Q: The target is the S1 motif domain of small ribosomal subunit protein bS1c from Porphyra purpurea: DSLLDVRIKGFNKGGMIVNLEGISGFVPNSHLNNFSKNTSSTNKFIKLKLLNVEEKSNNLILSHR

The starting design is an antibody Fv: VH: QVQLVQSGAEVKKPGSSVKVSCKASGGTYRSQTTSWVRQAPGQGLEWMGWILKVIGRTNYAQKFQGRVIITADESSNTAYMELNSLKSEDTAVYYCAKLVYHNPDDSDYYNYQDSIIWGQGTMVTVSS VL: DIVLTQTPLSLPVSLGDQASISCRSSQSLVDDDGDTYLHWYLQKPGQSPKLLIYKVSNRASGVPDRFSGSGSGTDFTLKISRVEAEDLGVYFCSQSLSRQRLTFGAGTKLELK

Folding the sequences together gives this model.
Amino acid sequence: DSLLDVRIKGFNKGGMIVNLEGISGFVPNSHLNNFSKNTSSTNKFIKLKLLNVEEKSNNLILSHR
Amino acid sequence: QVQLVQSGAEVKKPGSSVKVSCKASGGTYRSQTTSWVRQAPGQGLEWMGWILKVIGRTNYAQKFQGRVIITADESSNTAYMELNSLKSEDTAVYYCAKLVYHNPDDSDYYNYQDSIIWGQGTMVTVSS
Amino acid sequence: DIVLTQTPLSLPVSLGDQASISCRSSQSLVDDDGDTYLHWYLQKPGQSPKLLIYKVSNRASGVPDRFSGSGSGTDFTLKISRVEAEDLGVYFCSQSLSRQRLTFGAGTKLELK
């Protein structure tokens, strides 16, 4: 429920790659809520909600509202 | 301005345990990591461990593995460090430390700026 | 672990002197974001460390212009152009490259001759 401040690391076909204080995370395209993808976004911070943690990788799955 | 406020000094006997608290207060605070660092009298800084509170993930320095427990309470913005089986060499000032993000407009999308802030320290004295 | 080596460990000065402290890292502190995660702290007796310089050369809020940081990769320097009495204490370099595992230099004690 709480918003997290994460660093944008880049994009792939499936969404946005982010990093939370050293931990990898991902925002699927369906959760980007019209966020414009471009290289100028890299290393900026964005507020996201935590959706899930992948069991095997411990990667975070997040959502932009 | 964000501040980290730690619990008060403690005097402990060898073999006992101590639990130190670290509460973040003042301003909006969303950083998820709390690190614990100690400093024995006249010595340098020694990293003990870390917690990422959003998922409860911890990482402890090998020296403290098995003796340290770091926890966090998301609702109170408080992290805890418990050190068990205390010995005289555990006498030190214990600090919590956190990243602080600067977001002056409280915007959803902003330029990165961080710094590390420290709690005021908690003196733990272990003596017979 | 990333090892930070500070020199000198003790730096006697007179007030008004220029002071220079070195920190050398066992590996590069440059992250993939292009920033270098080396910081400087001052710890006065009985106090917690206080941030002076973050990411090599950026002065923290309220830190006077007489403090400056420089360096690249693995070699870093903190300079004080004119030492004042309030500058006395122990200076630490620290790295936060991984964000999770912090390491620290052994400290440099800045003290009066």
């Amino acid at each position: 429920d709480s918003l997290l401040d994460v660093r944008i690391k880049g994009f792939n076909k499936g969404g946005m790659i982010v990093n939370l204080e050293g931990i990898s995370g991902f925002v699927p395209n369906s959760h980007l809520n019209n966020f414009s993808k471009n290289t100028s976004s890299t290393n900026k911070f964005i507020k996201l909600k935590l959706l899930n943690v992948e069991e095997k990788s411990n990667n975070l799955i997040l959502s932009h509202r | 301005q964000v501040q980290l406020v730690q619990s008060g000094a403690e005097v402990k006997k060898p073999g006992s345990s101590v639990k130190v608290s670290c509460k973040a207060s003042g301003g909006t605070y969303r950083s998820q990591t709390t690190s614990w660092v100690r400093q024995a009298p006249g010595q340098g800084l020694e990293w003990m461990g870390w917690i990422l509170k959003v998922i409860g993930r911890t990482n402890y320095a090998q020296k403290f593995q098995g003796r340290v427990i770091i926890t966090a309470d998301e609702s109170s913005n408080t992290a805890y460090m418990e050190l068990n089986s205390l010995k005289s060499e555990d006498t030190a000032v214990y600090y919590c430390a956190k990243l602080v993000y600067h977001n002056p407009d409280d915007s959803d999308y902003y330029n990165y700026q961080d710094s590390i802030i420290w709690g005021q320290g908690t003196m733990v004295t272990v003596s017979s | 672990d990333i090892v930070l080596t500070q020199t000198p460990l003790s730096l006697p000065v007179s007030l008004g002197d220029q002071a220079s402290i070195s920190c050398r890292s066992s590996q590069s502190l440059v992250d993939d974001d292009g920033d270098t995660y080396l910081h400087w702290y001052l710890q006065k007796p009985g106090q917690s460390p206080k941030l002076l310089i973050y990411k090599v050369s950026n002065r923290a809020s309220g830190v006077p212009d007489r403090f400056s940081g420089s360096g690249s990769g693995t070699d870093f320097t903190l300079k004080i152009s004119r030492v004042e009495a309030e500058d006395l204490g122990v200076y630490f370099c620290s790295q936060s490259l991984s964000r999770q595992r912090l390491t620290f230099g052994a400290g440099t004690k800045l003290e009066l001759k």

How does it sit?

A: Nothing here is measured; both structures and outcomes are computed predictions. With each chain numbered sequentially, VH CDR-H3 runs alongside target Phe45 and Lys47, pairing backbone to backbone. CDR-H1 meets target Asp5 and Glu21, CDR-H2 covers a hydrophobic patch including target Leu4 and Ile23, and aspartates in VL CDR-L1 face target Arg7 and Lys9. Each mutant is compared with the reference, the best design so far.

Q: What does VH Asn111→Asp do?

A: This CDR-H3 asparagine only grazes target Lys44. The mutant ranks higher and becomes the reference. Aspartate forms a salt bridge with that lysine, probably helping by adding a complementary charge without extra bulk.

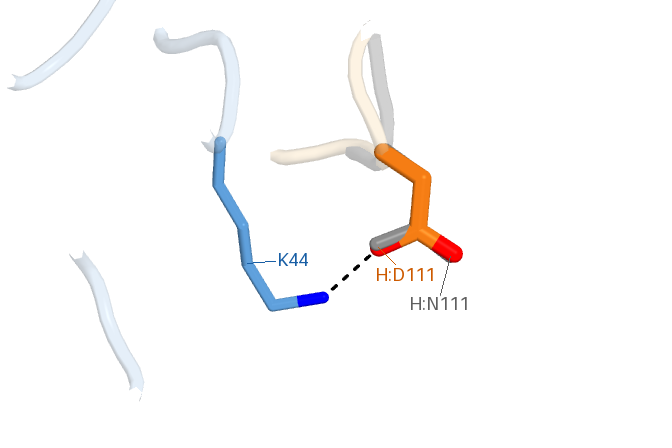
VH Asn111→Asp beside target Lys44, with the old side chain gray, the new one orange and target residues blue. Throughout, dashed lines are the polar contacts of just the one model drawn; the description keeps to bonds found in a majority of the models.

Q: And VH Asp114→Tyr?

A: The aspartate, also in CDR-H3, has no lasting target contact. This ranks higher too, and is carried forward. Tyrosine likewise finds no steady partner, so the contacts leave the gain unexplained.

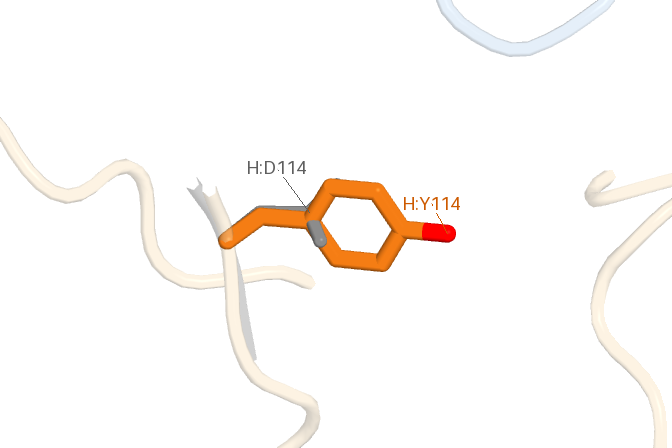
VH Asp114→Tyr, with no target residue close enough to draw.

Q: What about VH Tyr110→Arg?

A: This CDR-H3 tyrosine rests against target Asp5 and Phe45, hydrogen-bonding to the former and pairing backbones with the latter. The mutant ranks far lower. Arginine merely brushes target Phe45, and VH Asp106 and Asp108 lose bonds to target Lys47. The ring may hold the loop in register.

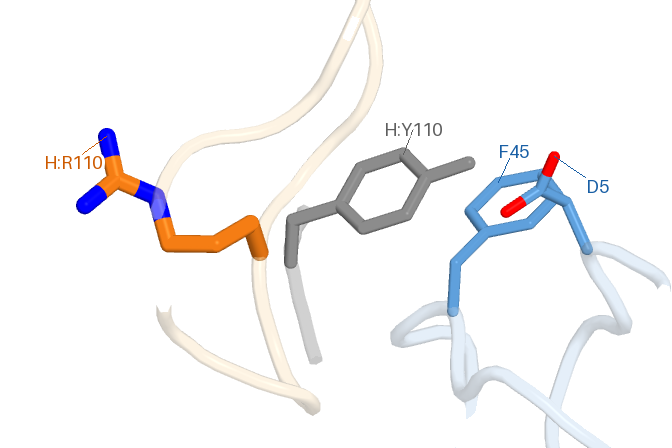
VH Tyr110→Arg with target Asp5 and Phe45.

Q: How does VH Asn103→Gly fare?

A: The asparagine, in CDR-H3, lightly touches target Lys47. Glycine ranks far lower. That touch disappears, as does the lysine's salt bridge with VH Asp106, suggesting that asparagine supports the loop's shape.

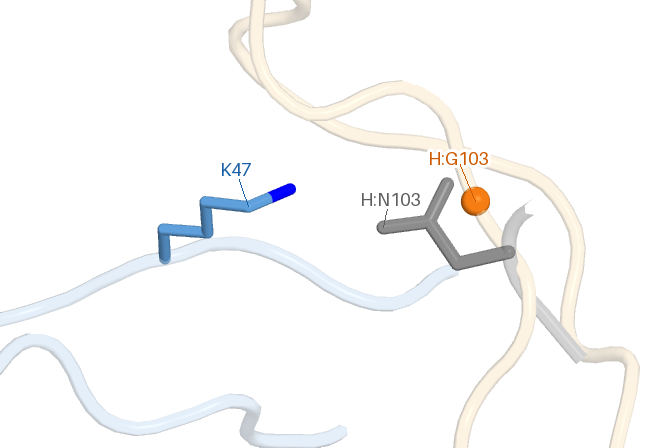
VH Asn103→Gly near target Lys47.

Q: What happens with VH Tyr110→Arg / VL Arg99→Val?

A: The tyrosine engages target Asp5 and Phe45, while the CDR-L3 arginine sits near the like charge of target Arg7. The pair ranks lower. VH Arg110 only skims target Lys44, and VL Val99 meets target Glu21. The drop is smaller than with the VH change alone, perhaps because valine removes a repulsion.

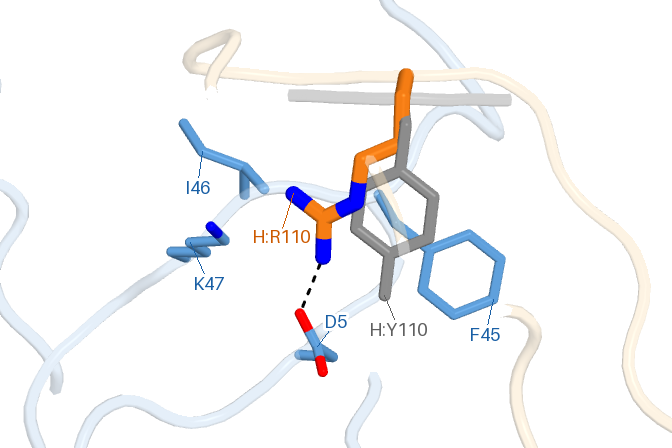
VH Tyr110→Arg with target Asp5, Phe45, Ile46 and Lys47.

Q: And VH Thr33→Ala?

A: This CDR-H1 threonine hydrogen-bonds to target Glu21 through both backbone and side chain. The design ranks far lower. Alanine hardly reaches the glutamate, and VH Arg30 loses its salt bridge to target Asp5. The hydroxyl probably helps anchor this loop.

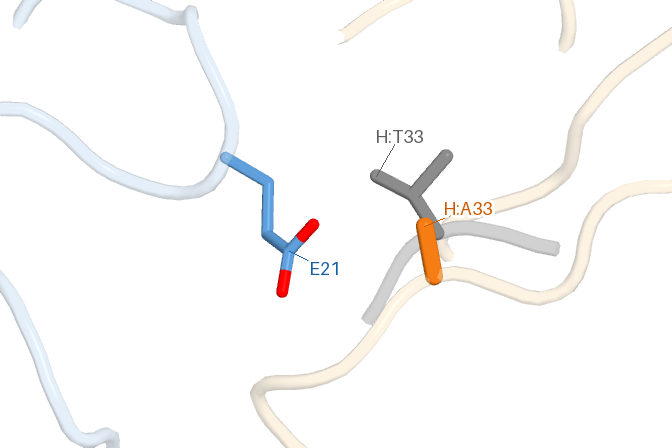
VH Thr33→Ala beside target Glu21.

Q: What does VH Tyr110→Glu do?

A: It replaces the ring lying against target Asp5 and Phe45, and ranks lower. The pose shifts, leaving glutamate without a steady contact. Lost aromatic packing is a likely cause, possibly compounded by repulsion from target Asp5.

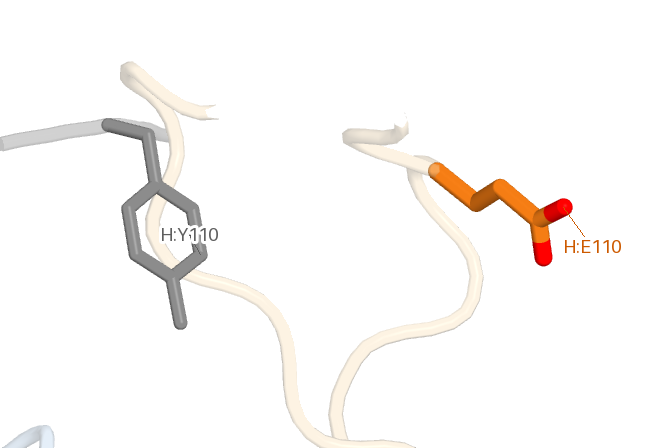
VH Tyr110→Glu, with the old binder laid onto the new pose and no target residue near enough to draw.

Q: What about VH Asn103→His?

A: The asparagine just brushes target Lys47. Histidine ranks far lower. It has no stable target contact, and the VH Asp106 salt bridge goes again. With both smaller and larger replacements faring badly, the loop may depend on asparagine's particular geometry.

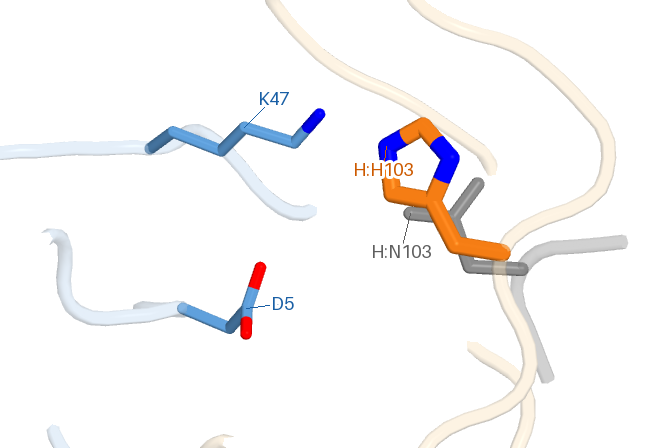
VH Asn103→His near target Asp5 and Lys47.

Q: How does VH Leu52→Ile / VL Lys55→Asp fare?

A: The CDR-H2 leucine leans on target Ile23; the CDR-L2 lysine has no steady target partner. This mutant ranks far higher and becomes the reference. Isoleucine keeps the hydrophobic contact, while aspartate grazes target Arg7. Target Lys9 gains a salt bridge with VL Asp35 and loses one with VL Asp32. A more negative VL plausibly suits this basic patch, but neither change can be credited separately.

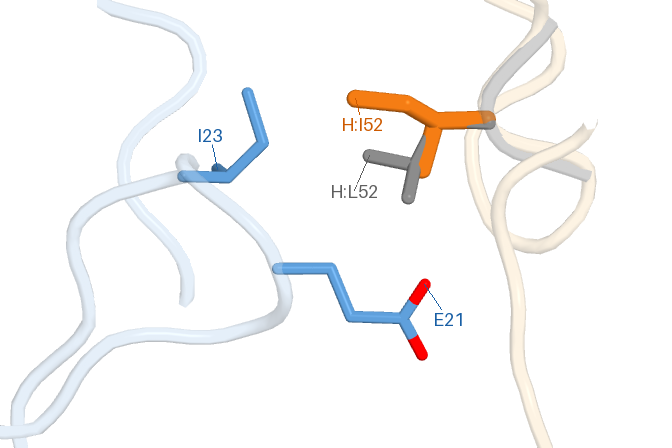
VH Leu52→Ile with target Glu21 and Ile23.

Q: And VH Val54→Ile / Asp111→Gln?

A: The CDR-H2 valine contacts target Leu4, and the aspartate pairs with target Lys44. The ranking is essentially unchanged. Isoleucine additionally reaches target Leu50, while glutamine trades the salt bridge for glancing contacts. The effects may cancel, or both may be small.

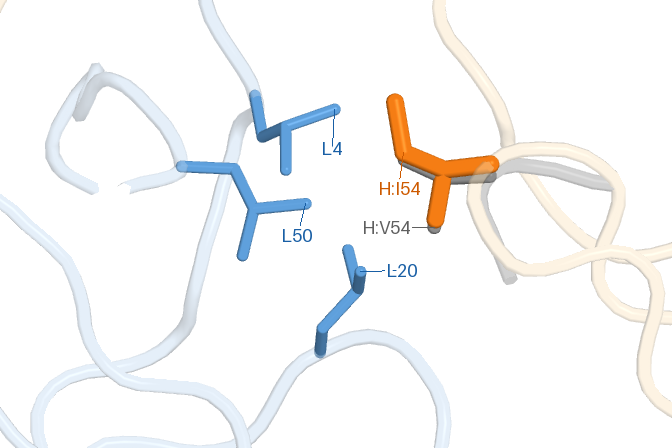
VH Val54→Ile among target Leu4, Leu20 and Leu50.

Q: What happens with VH Tyr110→Gln?

A: The tyrosine hydrogen-bonds to target Asp5 and lies along target Phe45. Glutamine ranks far lower. Backbone pairing survives, but the ring's packing and the bond to target Asp5 vanish, suggesting that the side chain itself matters.

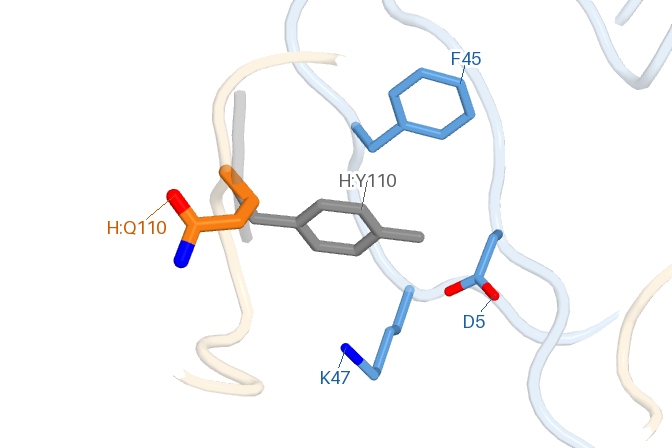
VH Tyr110→Gln with target Asp5, Phe45 and Lys47.

Q: What about VH Tyr112→Arg / Tyr114→Pro?

A: In CDR-H3, VH Tyr112 nestles against target Arg7, Asn43, Lys44 and Phe45, pairing backbones with the asparagine; VH Tyr114 now skims target Phe45. Together the changes rank far lower. Proline settles against that phenylalanine, but arginine scarcely touches it and loses the other contacts. The missing ring, added positive charge or proline's rigid backbone could each contribute.

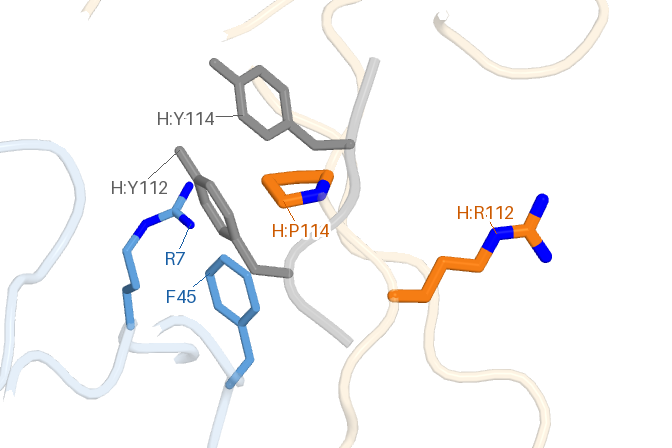
VH Tyr112→Arg / Tyr114→Pro near target Arg7 and Phe45, with the old binder laid onto the new pose.

Q: And VH Tyr109→His?

A: This CDR-H3 tyrosine fits against target Ile8, Phe35, Lys44 and Ile46. The mutant ranks lower. Of these, histidine retains only target Ile46, probably being too small and polar to cover the largely hydrophobic patch.

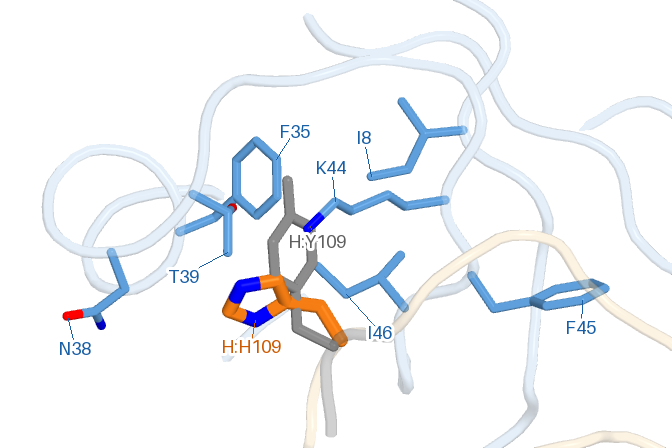
VH Tyr109→His with target residues including Ile8, Phe35, Lys44 and Ile46.

Q: What does VH Thr33→Pro do?

A: The threonine touches and hydrogen-bonds to target Glu21. Proline ranks far lower. It stays against the glutamate but has neither a hydroxyl nor a backbone NH to donate, so lost hydrogen bonding is again the likely cause.

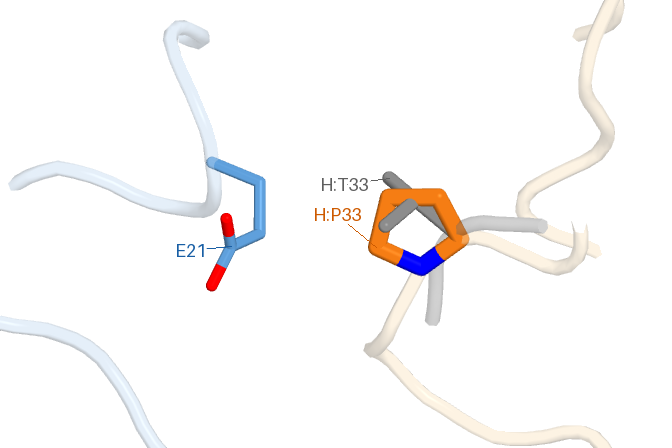
VH Thr33→Pro beside target Glu21.

Q: How does VH Ser107→Thr fare?

A: This CDR-H3 serine makes only faint contact with target Lys47. The mutant ranks about level, and the reference stays. Threonine's contact is equally faint, so its extra methyl seems to add little.

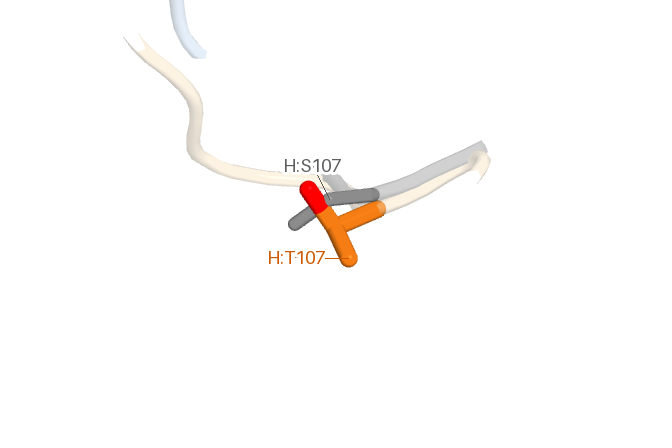
VH Ser107→Thr, with no target residue close enough to draw.

Q: Which design is best overall?

A: The one carrying VH Leu52→Ile / Asn111→Asp / Asp114→Tyr and VL Lys55→Asp. It ranks far higher than the start, and its interface is predicted with confidence: VH: QVQLVQSGAEVKKPGSSVKVSCKASGGTYRSQTTSWVRQAPGQGLEWMGWIIKVIGRTNYAQKFQGRVIITADESSNTAYMELNSLKSEDTAVYYCAKLVYHNPDDSDYYDYQYSIIWGQGTMVTVSS VL: DIVLTQTPLSLPVSLGDQASISCRSSQSLVDDDGDTYLHWYLQKPGQSPKLLIYDVSNRASGVPDRFSGSGSGTDFTLKISRVEAEDLGVYFCSQSLSRQRLTFGAGTKLELK

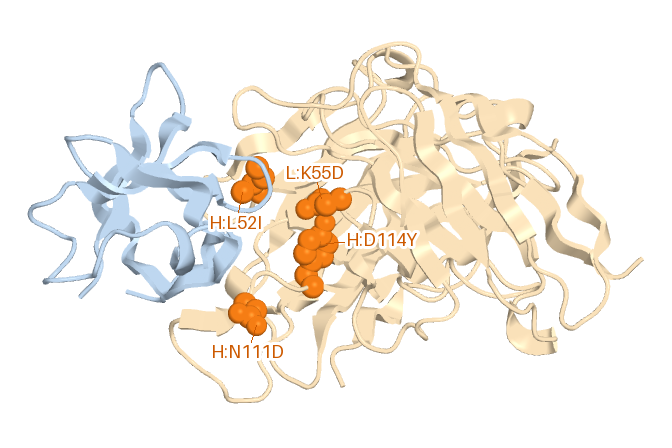
The final complex, with the target pale blue, the binder pale orange and side chains that differ from the start as orange spheres.

Q: What does this target want from a binder?

A: The predictions favor an aromatic CDR-H3 paired with the target's backbone: VH Tyr109 against target Ile8 and Phe35, VH Tyr110 against target Asp5 and Phe45, and probably VH Tyr112, though its change comes only in a pair. They also favor hydrogen-bond donors for target Glu21, as VH Thr33 supplies, and asparagine at VH 103 despite its slight contact.

Around that core, the favored design places aliphatic side chains at VH 52 and 54 against target Ile23 and Leu4, acids at VH 106 and 111 opposite target Lys47 and Lys44, and an acidic VL surface facing target Arg7 and Lys9. For predicted binding, avoid trading the central tyrosines for charged or smaller polar residues, removing the donors at VH 33, or assuming that a residue with little target contact is free to change.